# Mutating an antibody Fv against YaaA

The target was the S4 domain-containing protein YaaA from Bacillaceae, and the binder was an antibody Fv.

Target sequence: MEEKIEISTDYIPLGQFLKLANILESGGMIKVFLQENGVYVNDELETRRGKKLYPGDTVYVEDVGTFVVTKSAE

Starting design: VH: QITLKESGPTLVKPTQTLTLTCTVSGFDRLSGSSHWIRQPPGKALEWLGVIFGRDRKLYNAAFMSRLTITKDNSKNQVVLTMNNMDPVDTATYYCARKEKGIRGFVYWGQGTLVTVSS VL: DIQMTQSPSSLSASVGDRVTITCKASQDIVDVLAWYQQKPGKAPKLLIYDASKLLTGVPDRFSGSGYGTDFTFTISSLQPEDIATYFCQQHMRILRTFGQGTKLEIK

Here is the predicted structure of the unmutated complex.
Amino acid sequence: MEEKIEISTDYIPLGQFLKLANILESGGMIKVFLQENGVYVNDELETRRGKKLYPGDTVYVEDVGTFVVTKSAE
Amino acid sequence: QITLKESGPTLVKPTQTLTLTCTVSGFDRLSGSSHWIRQPPGKALEWLGVIFGRDRKLYNAAFMSRLTITKDNSKNQVVLTMNNMDPVDTATYYCARKEKGIRGFVYWGQGTLVTVSS
Amino acid sequence: DIQMTQSPSSLSASVGDRVTITCKASQDIVDVLAWYQQKPGKAPKLLIYDASKLLTGVPDRFSGSGYGTDFTFTISSLQPEDIATYFCQQHMRILRTFGQGTKLEIK
């Protein structure tokens, strides 16, 4: 049900996450998207592209999907 | 422009299962998120849950054990199923949708009153 | 859960009066708050989102303000067609919650 997005680092900024998940392509579009719509990180609205996401964090992008951050390995 | 209409029974007995249908008309019908919200008489609205994408769902934890939301793309319908109805579930039930860029529910059906009594 | 508490529960005012309704959130919701109008027997109608942004087509006598936990909804000059219940709603959480409403009547 949730789409897993693997990271190799300890965390990923939300803006980079949206690019990695292939939701948006450019930093400009990401900034505008977050300001106008936001996403839900662990069920709470987030509008900052610098928000750090860690393995286990959930991201709900309204009308798009639900994602979970995972760490490569095992 | 999207139009929403709820349909289903208006009277349900305690312990029975309620099934309500939201028919979505207009452009971009079931590609967005469809929400179910209810309003007990004289009380605040309560958000029940949402269905979006192919079959993704998020439910209010208070109703999670007895609530199911599904959709039928061939009929442009979103279906609410709620088991084990109780008189406290008497409410007007709405389907609703937001619009991109607006943090609020822009589109509402007319609502359907469901009375739960013996 | 974020609880939304409105004040007053009901109010009666004359045509032309300035009407003010308040909404308090139990937790910080920044400005992620909407105001709705609901006329008897009708579905809610969104008027304001993000605390102060008027939806297109909504008369400018309606306005909103606030940040954090305390929010205000104002009708600058009450009109007869404004008889309705008004309520707030937070969009800060996936679990949306609503105020209990303020019933507005005209004297």
């Amino acid at each position: 049900m949730e789409e897993k997005i693997e990271i190799s680092t300890d965390y990923i900024p939300l803006g980079q996450f949206l690019k990695l998940a292939n939701i948006l392509e450019s930093g400009g579009m990401i900034k505008v998207f977050l300001q106008e719509n936001g996403v839900y990180v662990n069920d709470e609205l987030e509008t900052r592209r610098g928000k750090k996401l860690y393995p286990g964090d959930t991201v709900y992008v309204e009308d798009v999907g639900t994602f979970v951050v995972t760490k490569s390995a095992e | 422009q999207i139009t929403l209409k709820e349909s289903g029974p208006t009277l349900v007995k305690p312990t029975q299962t309620l099934t309500l249908t939201c028919t979505v008309s207009g452009f971009d019908r079931l590609s967005g998120s469809s929400h179910w919200i209810r309003q007990p008489p004289g009380k605040a609205l309560e958000w029940l849950g949402v269905i979006f994408g192919r079959d993704r769902k998020l439910y209010n934890a208070a109703f999670m054990s007895r609530l199911t939301i599904t959709k039928d793309n061939s009929k442009n319908q979103v279906v609410l199923t709620m088991n084990n109805m109780d008189p406290v579930d008497t409410a007007t039930y709405y389907c609703a949708r937001k619009e991109k860029g607006i943090r609020g529910f822009v589109y509402w059906g007319q609502g359907t009153l469901v009375t739960v009594s013996s | 859960d974020i609880q939304m508490t409105q004040s007053p529960s009901s109010l009666s005012a004359s045509v032309g009066d300035r009407v003010t309704i308040t909404c308090k959130a139990s937790q910080d919701i920044v400005d992620v708050l909407a105001w709705y109008q609901q006329k008897p027997g009708k579905a809610p109608k969104l008027l304001i989102y993000d605390a102060s942004k008027l939806l297109t087509g909504v008369p400018d006598r309606f306005s909103g303000s606030g940040y954090g936990t305390d929010f205000t909804f104002t009708i600058s000059s009450l009109q007869p067609e404004d008889i309705a219940t008004y309520f707030c709603q937070q969009h800060m959480r996936i679990l949306r919650t609503f105020g209990q409403g303020t019933k507005l009547e005209i004297k």

All structures and binding outcomes here were estimated by computation, and none was measured. Binder residues carry H: for the heavy chain or L: for the light chain, and numbered residues without a prefix belong to the target. Numbering is sequential along each chain and follows no antibody scheme.

The starting design sat on a largely acidic surface. CDR-L3 ran along target Asp43, Glu44 and Leu45, with backbone hydrogen bonds from L:Met92 and L:Ile94. In the same loop, L:Arg93 and L:Arg96 formed salt bridges with Glu44 and Glu62, respectively. CDR-H1 hydrogen bonded to Asp63, CDR-H2 covered Tyr60 and Gly65, and CDR-H3 reached the end of a target helix at Asn37. This design was the first lead, and each variant was built on and compared with the current lead.

## Variant 1

The mutations were L:Arg93 to Asp and L:Ile94 to Leu, and the prediction classed them as affinity-reducing. In the lead, the arginine paired with target Glu44, while the isoleucine lay against Tyr40, Asp43 and Tyr60. The variant could not be placed reliably, so its contacts were unknown. An aspartate facing a glutamate would plausibly be repelled, though its effect could not be separated from the leucine's.

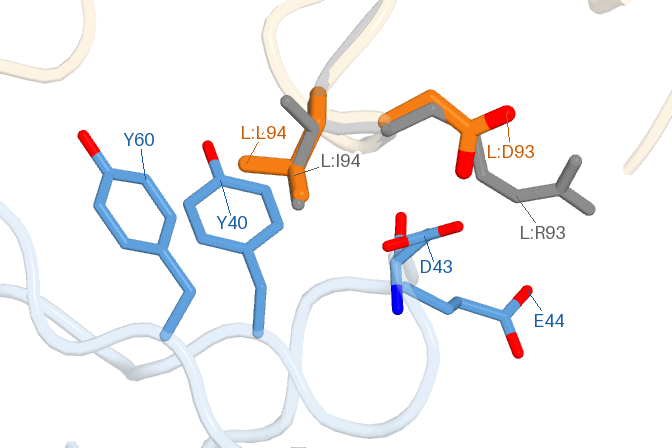
L:Arg93 to Asp and L:Ile94 to Leu are overlaid on the earlier pose, with old side chains gray, new ones orange, and target Tyr40, Asp43, Glu44 and Tyr60 blue. Dashes in these pictures mark polar contacts in a single prediction; only those that persist from model to model count as bonds in the text.

## Variant 2

There was reason to expect that L:Val32 to Tyr with L:Ile94 to Thr made binding weaker. The valine, in CDR-L1, had touched target Leu45, and no trustworthy pose showed what replaced that contact. Tyrosine may have been too bulky there, or the smaller, polar threonine may have covered target Tyr40 and Tyr60 less well than isoleucine.

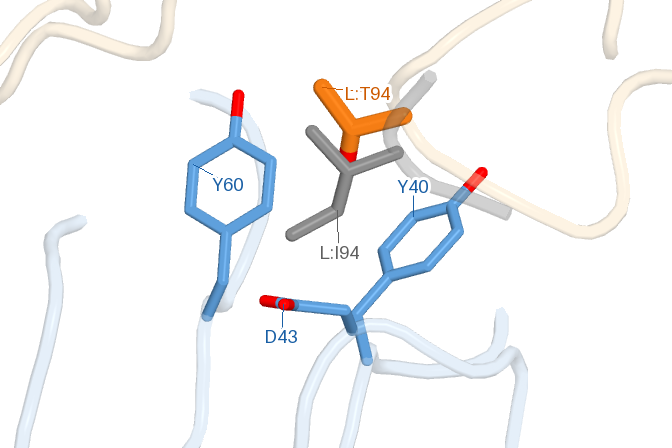
L:Ile94 to Thr is overlaid on the earlier pose beside target Tyr40, Asp43 and Tyr60.

## Variant 3

With the current lead as the baseline, L:Val32 to Ile and L:Arg96 to Tyr kept predicted affinity about level. Isoleucine preserved the aliphatic character of the residue beside target Leu45, but tyrosine lacked the charge needed for the salt bridge to Glu62. The variant's placement was uncertain, so contacts could not explain why this was tolerated. The lead stayed unchanged.

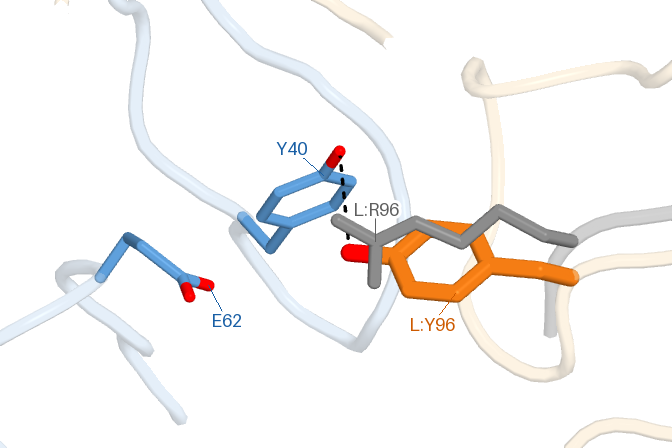
L:Arg96 to Tyr is shown with target Tyr40 and Glu62.

## Variant 4

For H:Leu58 to Met with L:Met92 to Val, the computed binding verdict was unfavorable. The leucine, in CDR-H2, had rested on target Tyr60. L:Met92 had lain along Glu44 and Leu45, pairing its backbone with that of Leu45. A short, branched valine might fit this stretch less well, but without a dependable pose or separate variants, neither mutation could be blamed.

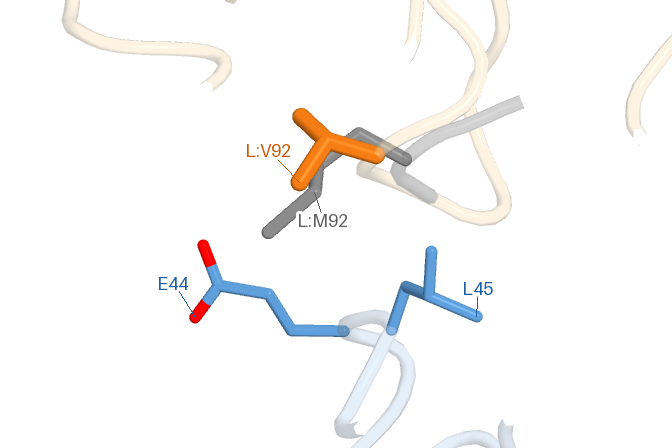
L:Met92 to Val is shown with target Glu44 and Leu45.

## Variant 5

The single mutation L:Arg93 to Phe was classed as affinity-reducing in the prediction. Arginine had both lain against target Glu44 and complemented its charge. Phenylalanine offers bulk but cannot form a salt bridge. Although the new pose was unresolved, this isolated change suggested that the position benefited from a positive charge.

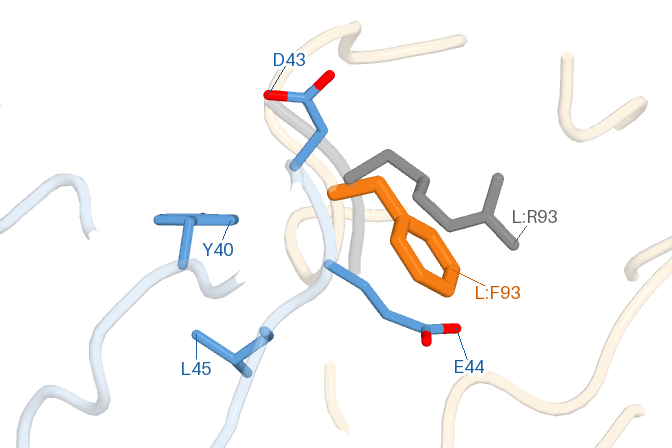
L:Arg93 to Phe is overlaid on the earlier pose near target Tyr40, Asp43, Glu44 and Leu45.

## Variant 6

H:Leu58 to Tyr was expected to make binding neither stronger nor weaker. Where leucine had packed against target Tyr60, tyrosine only grazed Asp43, Tyr60 and Thr66. Elsewhere, H:Ser33 and H:His35 gained hydrogen bonds to Glu62. Looser packing and added polar contacts may have cancelled out, and the mutation was not carried forward.

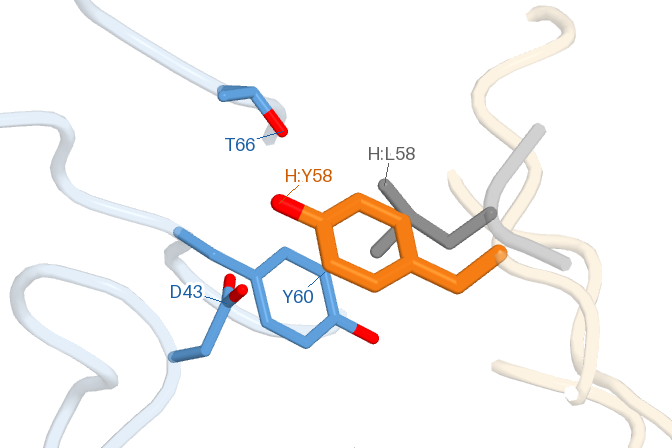
H:Leu58 to Tyr is shown with target Asp43, Tyr60 and Thr66.

## Variant 7

Relative to the current lead, H:Gly32 to His and H:Lys100 to Ser raised predicted affinity. In CDR-H3, lysine had only brushed target Asn37, whereas serine hydrogen bonded to it. A short hydroxyl side chain may suit this neutral, polar partner better than a long, flexible cation. The histidine in CDR-H1, like the glycine before it, made only marginal contact with Asp63, and H:His35 gained a hydrogen bond to Glu62. Neither mutation was tested alone, and both passed into the new lead.

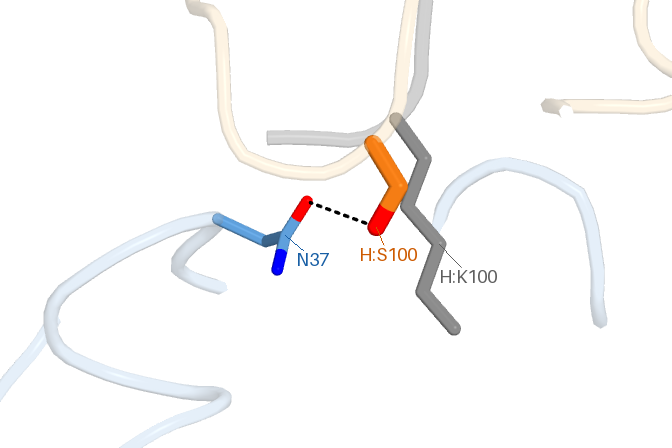
H:Lys100 to Ser is shown with target Asn37.

## Variant 8

For H:Arg56 to Gln, the predicted binding verdict was strongly favorable. In the current lead, this CDR-H2 arginine rested on target Gly65. Glutamine packed against both Gly65 and Thr66 and hydrogen bonded to the backbones of Met1 and Thr66. Its amide can both donate and accept hydrogen bonds, which probably suited the exposed main chain.

Nearby, H:Arg54 gained a salt bridge to Glu3 and H:His32 settled against Asp63. H:Ser33 traded a bond to the Asp63 side chain for one to its backbone, while H:Phe52 lost its packing with Val64. This variant became the current lead.

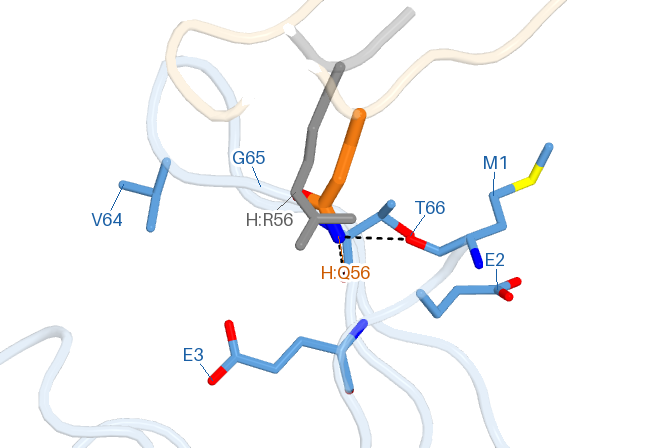
H:Arg56 to Gln is shown with target Met1, Glu2, Glu3, Val64, Gly65 and Thr66.

## Variant 9

The pair L:Val32 to Ile and L:Ile94 to His was predicted to be strongly affinity-reducing. No reliable pose emerged to show what became of the contacts with target Leu45, Tyr40, Asp43 and Tyr60. Because L:Ile32 had been tolerated in variant 3, suspicion fell on the polar histidine ring replacing a hydrophobic group beside the target tyrosines. That inference was tentative, since the background and partner mutation differed.

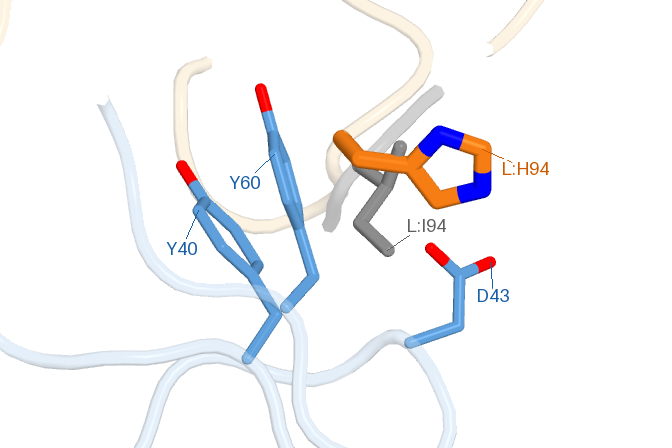
L:Ile94 to His is shown with target Tyr40, Asp43 and Tyr60.

## Variant 10

There was reason to expect that H:Ser33 to Leu with L:Arg93 to Asn made binding much weaker. The serine had hydrogen bonded to target Asp63, and the arginine had paired with Glu44. Leucine replaced a small hydroxyl with hydrophobic bulk, and asparagine removed the positive charge. Either could have been costly, but the modelled complex was too uncertain to show how.

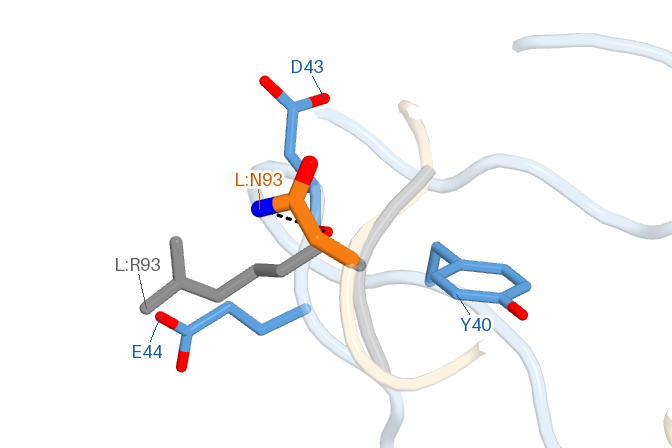
L:Arg93 to Asn is shown with target Tyr40, Asp43 and Glu44.

## Variant 11

Against the current lead, L:Ile94 to Arg and L:Arg96 to Tyr lowered computed affinity sharply. The new L:Arg94 formed a salt bridge with target Asp43, hydrogen bonded to Thr66 and still touched Tyr60. However, it lacked isoleucine's packing against Tyr40 and its backbone pairing with Asp43. L:Tyr96 scarcely reached Glu62, the former salt bridge partner.

H:His35 also lost its bond to Glu62, H:Ser33 exchanged its backbone-mediated bonds with Asp63 for other contacts there, and H:Phe52 regained Val64. The new interactions apparently did not make up for those displaced.

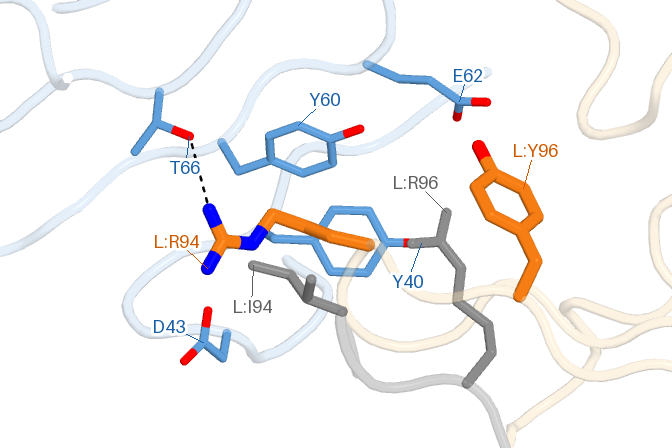
L:Ile94 to Arg and L:Arg96 to Tyr are shown with target Tyr40, Asp43, Tyr60, Glu62 and Thr66.

## Variant 12

For H:Ser100 to Trp, the modelled binding verdict was strongly unfavorable. Tryptophan lay against target Phe33 and Asn37 but gave up serine's hydrogen bond to Asn37. In another loop, H:Arg54 lost its salt bridge with Glu3 and its contacts with Val64, although H:Ser33 gained a bond to Asp63. The large ring may have shifted the heavy chain enough to disturb CDR-H2.

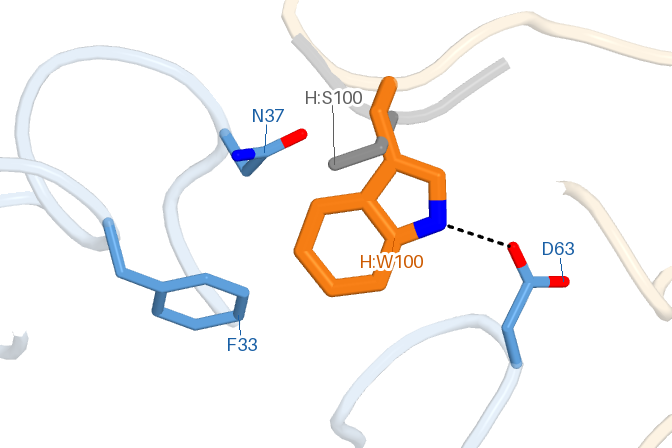
H:Ser100 to Trp is shown with target Phe33, Asn37 and Asp63.

## Variant 13

The mutations were H:His35 to Asp and H:Arg103 to Ser, and the prediction classed them as strongly affinity-reducing. Histidine had hydrogen bonded to target Glu62, while arginine had bonded to the backbones of Gln35 and Asn37 and leaned on Leu45. Neither replacement held a stable target contact. Aspartate probably suited the acidic surroundings poorly, and serine was likely too short to reach the helix end.

L:Ile94 also lost its backbone pairing with Asp43, and heavy-chain bonds to the Asp63 and Val64 backbones disappeared. A new salt bridge from H:Lys98 to Glu62 and a bond from H:Ser33 to the Asp63 side chain evidently did not compensate.

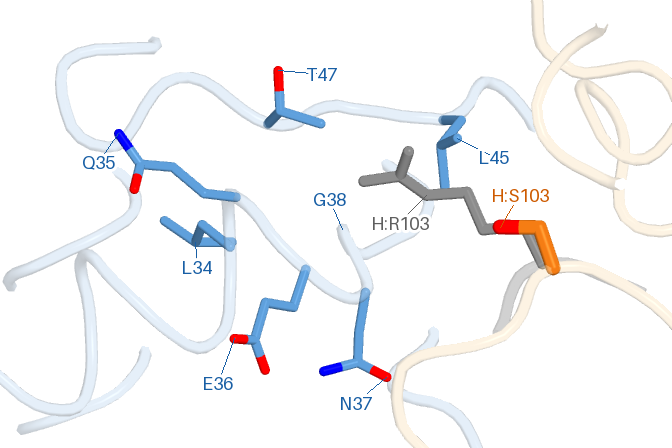
H:Arg103 to Ser is shown with target Leu34 through Gly38, Leu45 and Thr47.

## Variant 14

H:Leu58 to Tyr together with L:His91 to Leu was expected to make binding stronger. This time the tyrosine kept the packing against target Tyr60 and added a hydrogen bond to Asp43, as a ring bearing a hydroxyl can. L:Leu91 lost histidine's side-chain bond to Tyr40 but retained the backbone one. H:Val50 gained contact with Tyr60, and H:Arg54 lost its bond to the Val64 backbone.

The same tyrosine had been neutral in variant 6, so the gain may have depended on L:Leu91 or on the mutations adopted since then. Both changes were carried into the current lead.

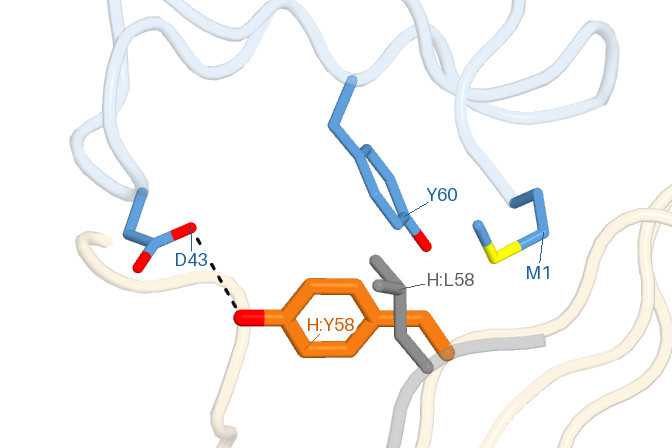
H:Leu58 to Tyr is shown with target Met1, Asp43 and Tyr60.

## Variant 15

With the current lead as the baseline, H:Phe52 to Trp and H:Ser100 to Asn greatly lowered predicted affinity. Phenylalanine had spanned target Tyr60 and the stretch from Asp63 to Thr66. Tryptophan, though larger, no longer touched Val64 or Thr66. Asparagine kept the hydrogen bond to Asn37.

H:His32 and H:Ser33 lost bonds to Asp63 and H:Val50 left Tyr60, while H:Ser33 gained a bond to Glu62. The pattern suggested a poorly fitting ring, although a cost from asparagine could not be excluded.

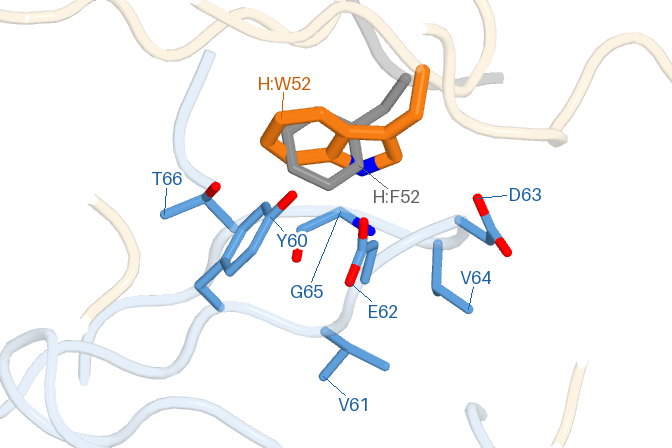
H:Phe52 to Trp is shown with target Tyr60 through Thr66.

## Variant 16

For H:Gly53 to Lys with H:Lys98 to Thr, the computed binding verdict was unfavorable. Glycine had lightly touched target Asp63, and the lysine replacing it found no lasting partner. H:Lys98 had lain against Glu62, which threonine hardly reached. Losing a long, positive side chain beside that glutamate may have mattered, as may losing glycine's flexibility in CDR-H2.

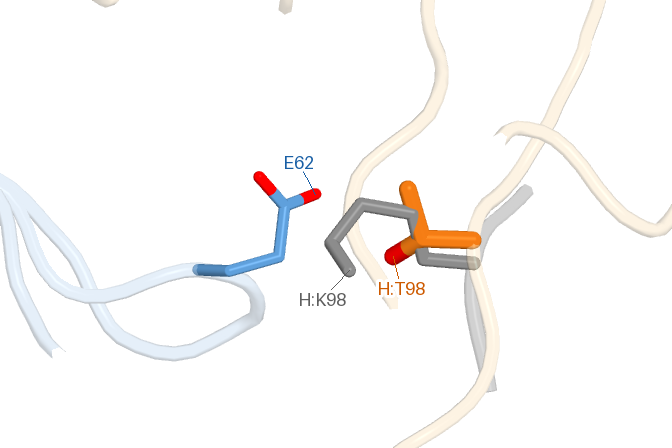
H:Lys98 to Thr is shown with target Glu62.

## Variant 17

The combination of H:Ser100 to Glu and L:Arg96 to Lys was predicted to be strongly affinity-reducing. Glutamate lost the hydrogen bond to target Asn37 and brought negative charge toward an acidic surface. L:Lys96 stayed positive but hydrogen bonded to Tyr40 instead of pairing with Glu62, perhaps because it lacked arginine's reach. H:His32 and H:Phe52 lost contacts with Asp63, while H:Ser33 gained a bond there. Each mutation's share of the loss remained unknown.

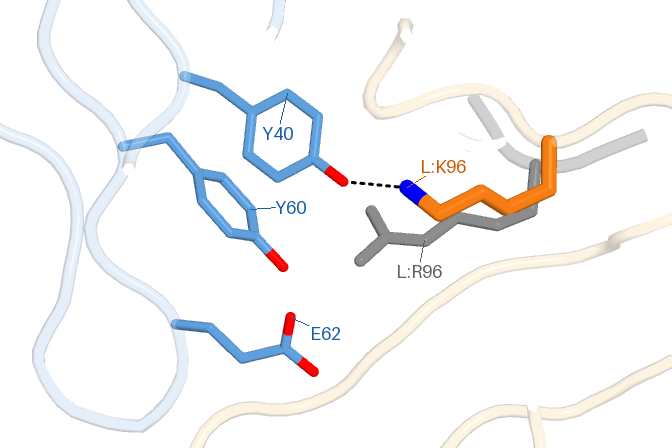
L:Arg96 to Lys is shown with target Tyr40, Tyr60 and Glu62.

## The final design

The best design was variant 14, which was predicted to bind far better than the start and had a confidently modelled interface. It carried H:Gly32 to His, H:Arg56 to Gln, H:Leu58 to Tyr, H:Lys100 to Ser and L:His91 to Leu.

Final sequence: VH: QITLKESGPTLVKPTQTLTLTCTVSGFDRLSHSSHWIRQPPGKALEWLGVIFGRDQKYYNAAFMSRLTITKDNSKNQVVLTMNNMDPVDTATYYCARKESGIRGFVYWGQGTLVTVSS VL: DIQMTQSPSSLSASVGDRVTITCKASQDIVDVLAWYQQKPGKAPKLLIYDASKLLTGVPDRFSGSGYGTDFTFTISSLQPEDIATYFCQQLMRILRTFGQGTKLEIK

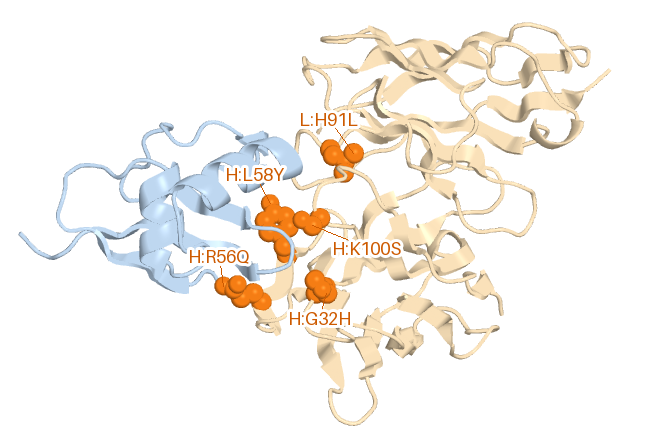
The whole final complex is shown with the target pale blue, the binder pale orange, and side chains that differ from the start as orange spheres.

## What this target wants from a binder

On the heavy chain, the predictions favored modestly sized polar side chains placed to make hydrogen bonds. The clearest case was H:Gln56 against the backbones of target Met1 and Thr66. H:Ser100 at Asn37 and H:His32 at Asp63 were favored as a pair, as were H:Tyr58 and the light chain's L:Leu91. The favored interface also retained H:Phe52 across Tyr60 and its neighbours, H:Ser33 at Asp63, H:His35 and H:Lys98 at Glu62, and the long H:Arg103 at the helix end, though these were only ever changed in double mutants.

On the light chain, the predictions favored keeping CDR-L3 paired with the target backbone, with hydrophobic L:Met92 beside Leu45, aliphatic L:Ile94 against Tyr40 and Tyr60, and positive L:Arg93 facing Glu44. Every variant that replaced one of these residues fared worse. The case for L:Arg96 at Glu62 was less firm, since one variant without it was neutral.

The predictions argued against removing the charge at L:Arg93 or putting tryptophan in place of H:Ser100. Less directly, they argued against enlarging H:Phe52, adding acidic residues opposite this acidic surface, and giving up packing and backbone hydrogen bonds in exchange for a new salt bridge.